Client: What is the target, and where does the binder sit?

Consultant: It is a nickel transport protein from Kryptobacter tengchongensis. The binder, a nanobody, sits against a surface of beta strands and adjoining loops. The structures and binding effects are all model predictions, so experiments might show something different.

Client: These are the sequences, each numbered sequentially, with no antibody numbering scheme.

Target: MRVKFKKVLNQRLEIILFKNPFSLKIGDEVEAQVLFEGKPLVNKTVMLYSLVQGKVFEQDVKTDKNGVAKFKINNSGFHLIRLVHLRRCEKCSDADWESFWASFSFEIQQR

Starting nanobody: QVQLQESGGGLVQAGGSLRLSCTTSGLTFLIEVLSWFRQAPGEEREFVGAINARGGLTDYADSVKGRFTISRDNAKNTFYLQMNSLKTEDTAVYYCAALLVDPDPDKGVTYYWGQGTQVTVSS

Folding the sequences together gives this model.
């Protein structure tokens, strides 16, 4: 059984975690599925940022065929999964592209 | 666009207390973490502590644990650094810094900085 967590955004670009982030610890792998309008985004770069005593660290990974990015948890503290998705806007009168942003933040407890 | 303004700095005797404020304005909903840093002359900027903007979780440098407390007042868009049991080595310019998700994909997650406020601890 998997518990899905997501930050509520405009419902177009979604980040879904398969595990409760409170159960994650250093050394675990977090899996994040990315959906755009309900469909997996394949081969899309997703970033994990983490904050250790004020210093920012970054991992970038690409999603698989199911839209899933896998990140290694290397430190305790604040973490943020982020991506930006661009789509050509056929109906915009004054722009050619739409951008969609999604983020999901969580905390890894130090034991 | 986020703006940060520190206040509350000044001269204080060792063993005393001081409360700094960081007033935030602009697109404050973009702030993920509010951090305090300090910098003494000729030294690198040093992490002091941080508070999650929405969750209330705090983190502190070992040198200030038990003496400093970070809090927030969401109604005033203000974060506080309460500094107790001050020591001469706490003398520095104190900065608040907001960690934001930048809309520009090339910039990612970055800090926006206040101007700083001087804290001087005399013996």

The first step is L57R in the binder's CDR2 loop, where leucine rests against target E107. What happens?

Consultant: Predicted affinity is essentially unchanged, so the starting design remains the baseline, the best so far. Arginine adds a salt bridge to target E107 and a hydrogen bond to target Q109. The cost of taking these polar groups out of water may offset the gain.

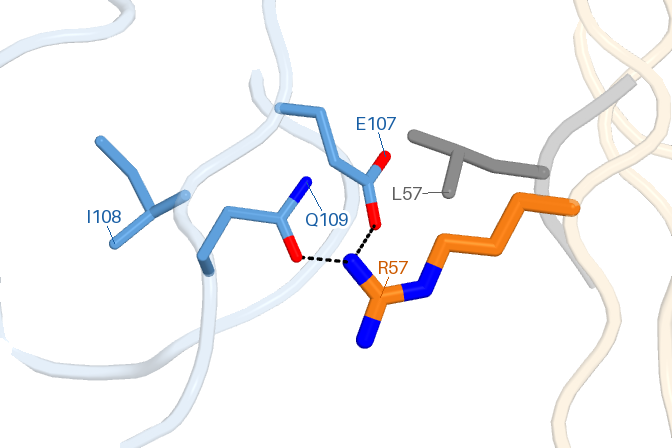
L57R near target E107 and Q109, with the old side chain gray, the new one orange and target residues blue. Throughout, dashed lines are the polar contacts of just the one model drawn; a bond that most other predictions lack is treated as absent in the text.

Client: What about E32T in CDR1? The glutamate lies against target F78 and L80.

Consultant: That mutation is computed to be strongly unfavorable, and E32 stays. No reliable binding arrangement emerges. Threonine is shorter and branches near the backbone, so it may fail to cover these hydrophobic residues as glutamate's methylene groups do.

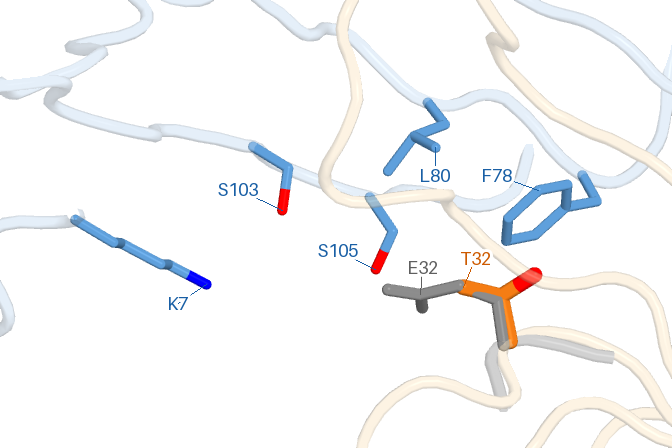
E32T with target F78, L80 and nearby residues.

Client: In CDR3, binder D102 has a backbone hydrogen bond to target R82. How does D102P fare?

Consultant: It is computed to be neutral and is not kept. The hydrogen bond survives with proline, which suggests that it does not need the aspartate side chain.

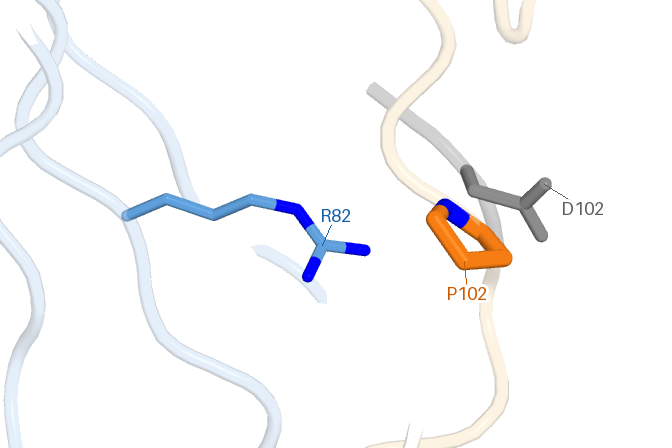
D102P beside target R82.

Client: And D59I, replacing a CDR2 aspartate that hydrogen-bonds to target Q53?

Consultant: Predicted affinity decreases, so D59 remains. Isoleucine meets target F78 instead, and the nanobody shifts. Binder E32 gains a salt bridge to target R82, and binder L57 reaches target F78 and S105, but the backbone hydrogen bonds from binder Y60 to target Q53 and binder D102 to target R82 disappear. The original polar contacts probably hold a better alignment.

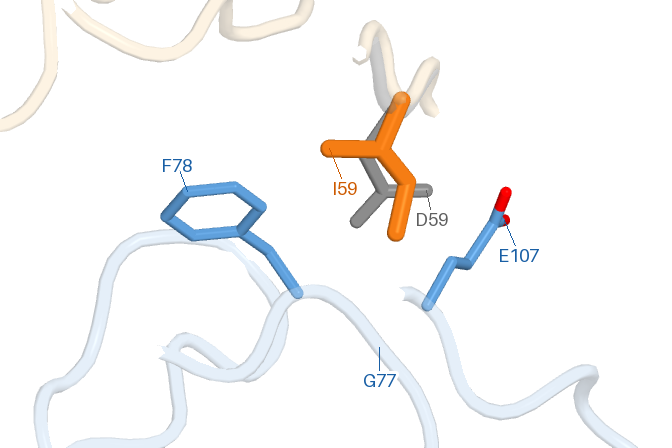
D59I near target F78 and E107, with the old binder laid onto the new pose.

Client: Binder G55, also in CDR2, has no steady contact with the target. What does G55S do?

Consultant: The variant is predicted to bind more tightly and becomes the baseline. Serine only grazes target E107, so contacts explain little. It may steady the loop or offer a small polar partner to the carboxylate.

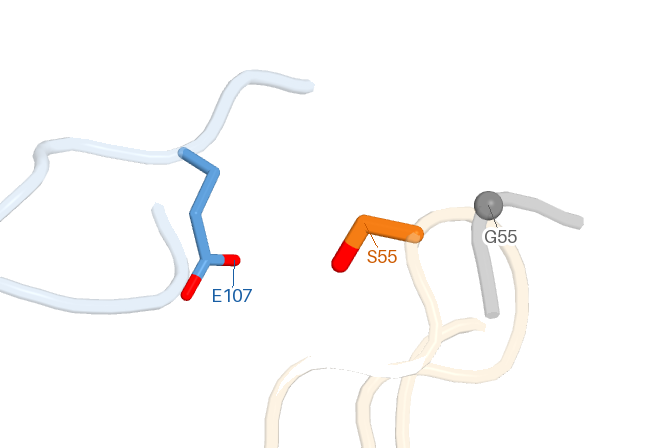
G55S beside target E107.

Client: Next is G108M in CDR3, where glycine lightly touches target Y49 and R82.

Consultant: This is computed to be unfavorable, and glycine stays. Methionine presses against both residues and has a backbone hydrogen bond to target R82, but binder P105 loses contact with target V84. Making room for a side chain may disturb the rest of the loop.

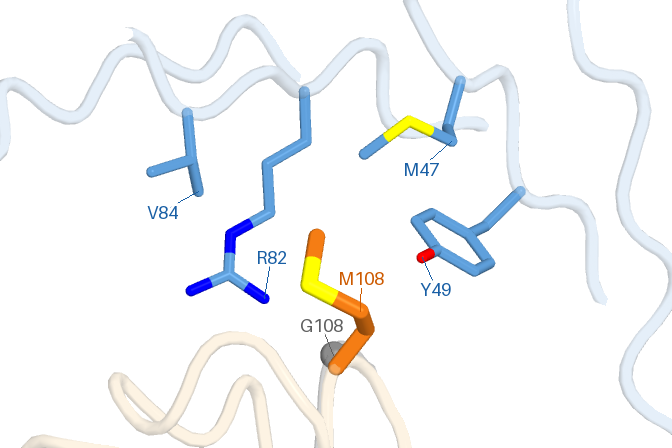
G108M among target M47, Y49, R82 and V84.

Client: What about S55E, changing the serine that grazes target E107?

Consultant: Predicted affinity decreases sharply, so S55 is retained. The complex has no dependable pose. A likely cause is repulsion between the new glutamate and target E107, though its greater size could also matter.

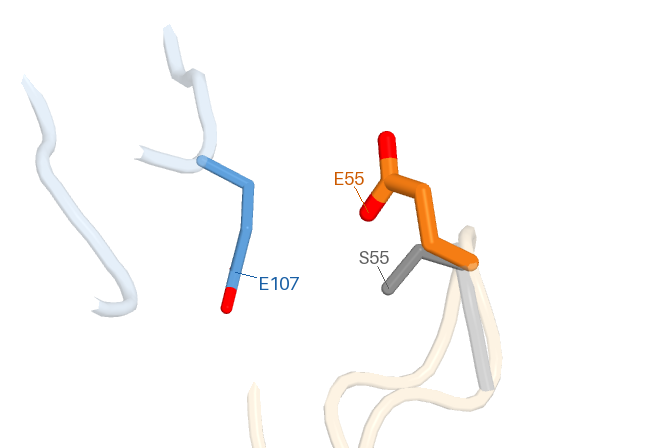
S55E near target E107, with the variant laid onto the earlier design's pose.

Client: Its CDR2 neighbor R54 just brushes target S105. Does R54K matter?

Consultant: Predicted affinity holds about level, and the baseline keeps arginine. Lysine makes no steady target contact, so that light touch seems to contribute little here.

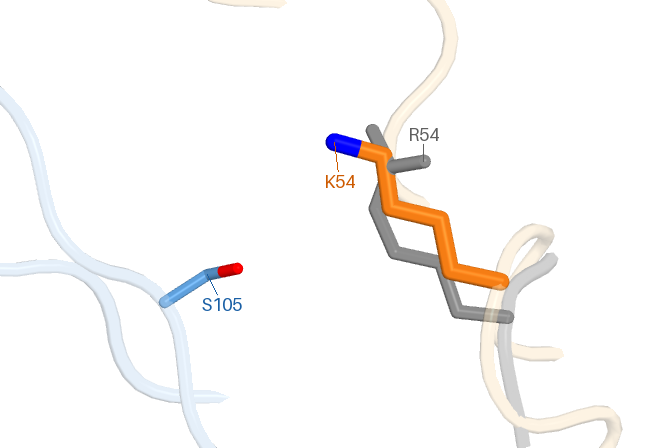
R54K beside target S105.

Client: Binder D106 in CDR3 has no persistent partner on the target. How does D106F do?

Consultant: Predicted affinity increases, and D106F joins G55S in the baseline. Phenylalanine reaches target F5 and L86. Its ring plausibly covers hydrophobic surface that a charged aspartate suits poorly.

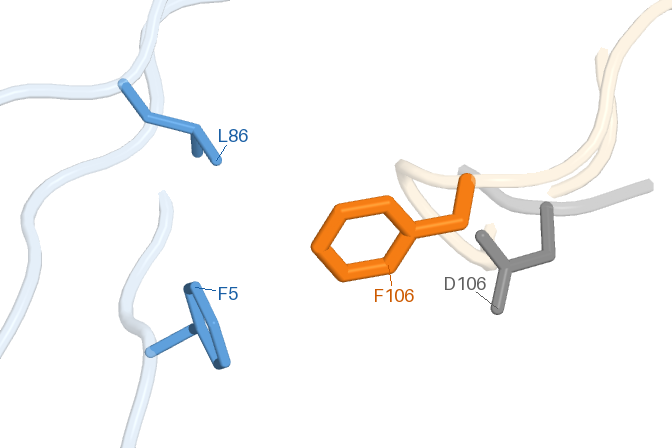
D106F with target F5 and L86.

Client: And G108W, at the glycine that skims target Y49 and R82?

Consultant: That variant is predicted to bind much more weakly and is dropped. Tryptophan lies against target M47, Y49 and R82. Binder D102 gains a backbone hydrogen bond to target R82 and binder P103 meets target W101, while binder E32 loses target L80. These contacts alone don't explain so large a loss; the bulky ring may strain the loop.

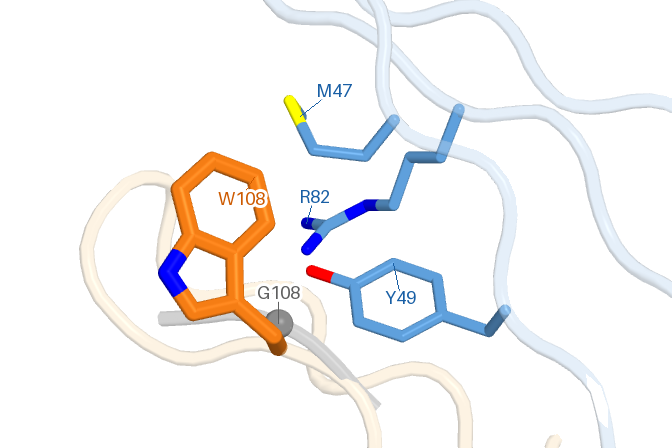
G108W among target M47, Y49 and R82.

Client: What does G108F do in that same spot by target Y49 and R82?

Consultant: It is computed to be strongly unfavorable, leaving the baseline unchanged. The ring contacts target Y49 and E58, while binder F106 comes away from target F5. Again, a local gain appears to cost packing elsewhere.

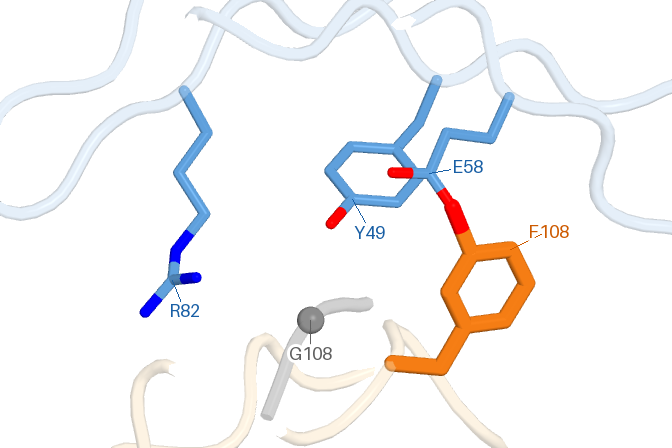
G108F near target Y49, E58 and R82.

Client: The next step is V33L/L99V/V109L. In CDR1, V33 touches target L51 and F78. In CDR3, L99 touches target L51, V56 and F78, and V109 touches target Y49.

Consultant: Predicted affinity decreases greatly, and none is carried forward. The nanobody cannot be placed with confidence. All these side chains remain hydrophobic, so altered shape is the likely problem, but this step cannot assign it to any one mutation.

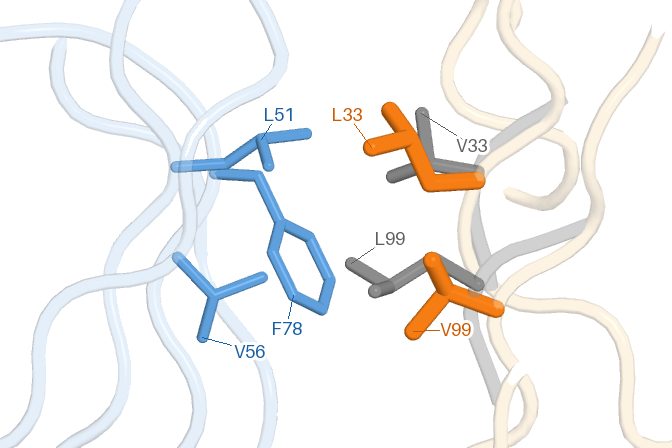
V33L/L99V near target L51, V56 and F78, with the variant laid onto the earlier design's pose.

Client: In the baseline, binder P105 in CDR3 rests on target W101. What about P105S?

Consultant: Much weaker binding is predicted, so proline stays. Serine has no steady target contact, although binder F106 picks up target V84 and W101, and binder V109 picks up target V56. Proline probably supplies both a nonpolar surface and a restraint on the loop's shape.

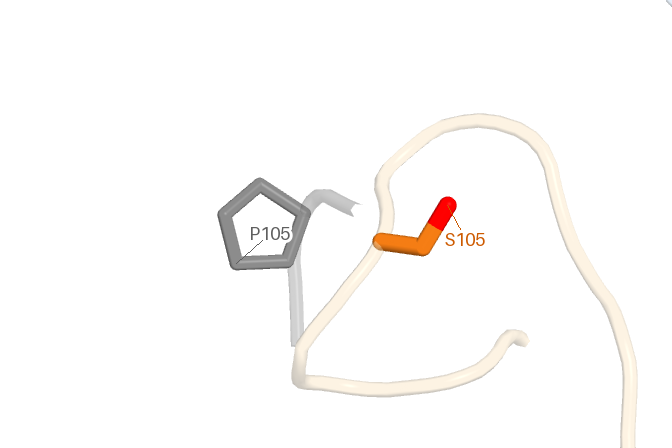
P105S, with the old binder laid onto the new pose.

Client: Binder Y111 in CDR3 lies against target G54 and hydrogen-bonds to its backbone. How does Y111D fare?

Consultant: It is computed to be highly unfavorable and is discarded. No trustworthy pose results. Aspartate lacks the ring that covers the glycine and is probably too short for the same hydrogen bond.

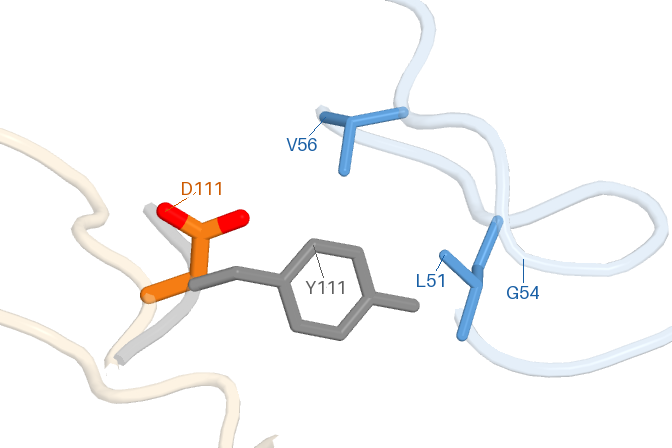
Y111D near target L51, G54 and V56, with the variant laid onto the earlier design's pose.

Client: And G108R, putting a positive charge where glycine lightly meets target Y49 and R82?

Consultant: Predicted affinity decreases steeply, so G108 remains. Arginine finds no steady partner. Binder D102, P103 and F106 gain contacts with target R82, W101 and V84, respectively, but binder E32 loses target L80, and binder D59 and Y60 lose their hydrogen bonds to target Q53. Repulsion from target R82 may contribute. Since the uncharged replacements also fare worse, limited room or a need for glycine's backbone flexibility is the broader explanation.

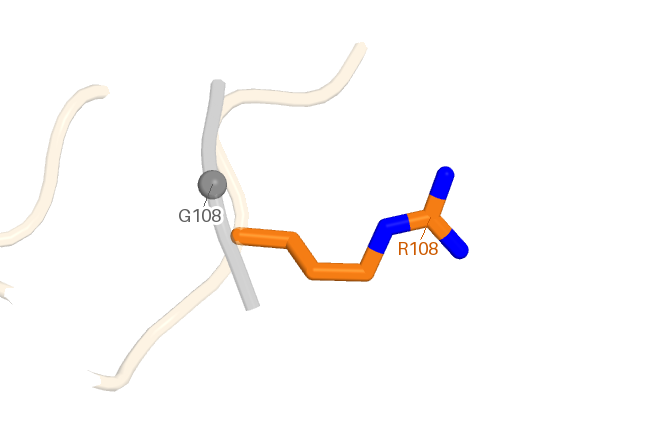
G108R, with the old binder laid onto the new pose.

Client: What does V33L do alone, at the valine against target L51 and F78?

Consultant: The variant is predicted to bind far more weakly, and valine is kept. Its placement on the target is uncertain; the longer leucine probably overfills a snug space. This mutation could account for the triple mutant's result, leaving the separate effects of L99V and V109L unknown.

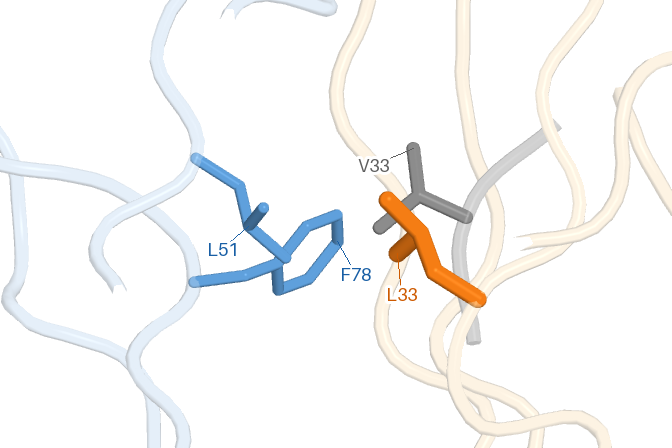
V33L beside target L51 and F78.

Client: How about L57R/L100Q/D102S? Binder L57 rests against target E107. In CDR3, L100 has no steady target contact, and D102 now only brushes target R82 and W101.

Consultant: The combination is computed to be favorable and becomes the baseline. Binder R57 lies against target E107 and Q109, with a salt bridge to the former and a hydrogen bond to the latter. Binder Q100 has no steady contact, while binder S102 and D104 make backbone hydrogen bonds to target R82. Target E107 also gains packing from binder N52 and a hydrogen bond from binder S55. In exchange, binder E32, D59 and L99 lose target L80, Q53 and V56, respectively.

Better polar networks around target E107 and R82 may outweigh those losses. No single mutation earns the credit, and L57R alone is computed to be neutral in the starting design.

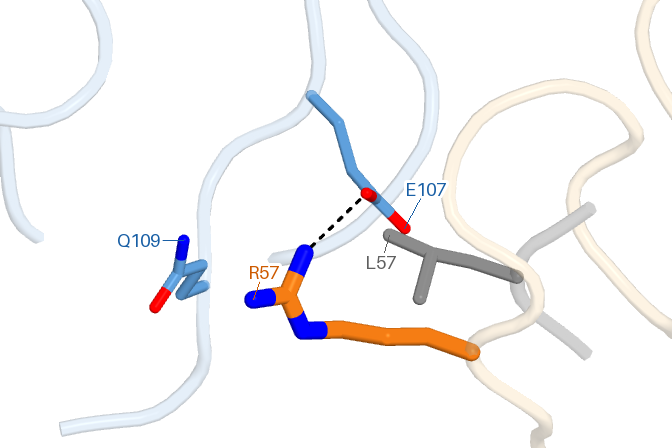
L57R with target E107 and Q109.

Client: Which design is best overall?

Consultant: The one carrying G55S/L57R/L100Q/D102S/D106F, which is predicted to bind much more tightly than the start, with a confidently modelled interface.

Final nanobody: QVQLQESGGGLVQAGGSLRLSCTTSGLTFLIEVLSWFRQAPGEEREFVGAINARSGRTDYADSVKGRFTISRDNAKNTFYLQMNSLKTEDTAVYYCAALQVSPDPFKGVTYYWGQGTQVTVSS

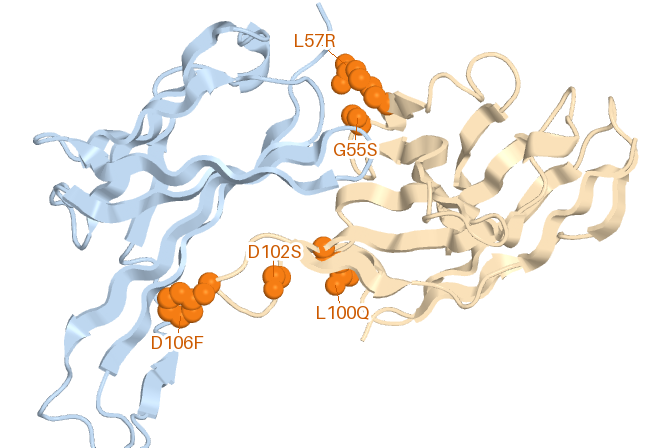
The whole final complex, with the target pale blue, the binder pale orange and side chains that differ from the start as orange spheres.

Client: So what does this target want from a binder?

Consultant: The predictions favor closely fitted hydrophobic side chains over target L51 and F78, supplied by binder V33 and L99, with E32 and V109 also against that phenylalanine. They favor tyrosine at binder 111, covering target G54 and bonding to its backbone.

In CDR3, they favor proline at 105 and a hydrophobic ring at 106, both against target V84 in the final design. Glycine is preferred at 108, in a stretch that holds target R82 through backbone hydrogen bonds. In CDR2, they favor a small polar residue at 55 near target E107 and accommodate arginine at 57 as part of the final combination.

On the binder, the predictions argue against large side chains at 108, glutamate at 55, leucine at 33, threonine at 32, isoleucine at 59, serine at 105 and aspartate at 111. Added contacts alone are a poor guide here, so each should be weighed against what it displaces.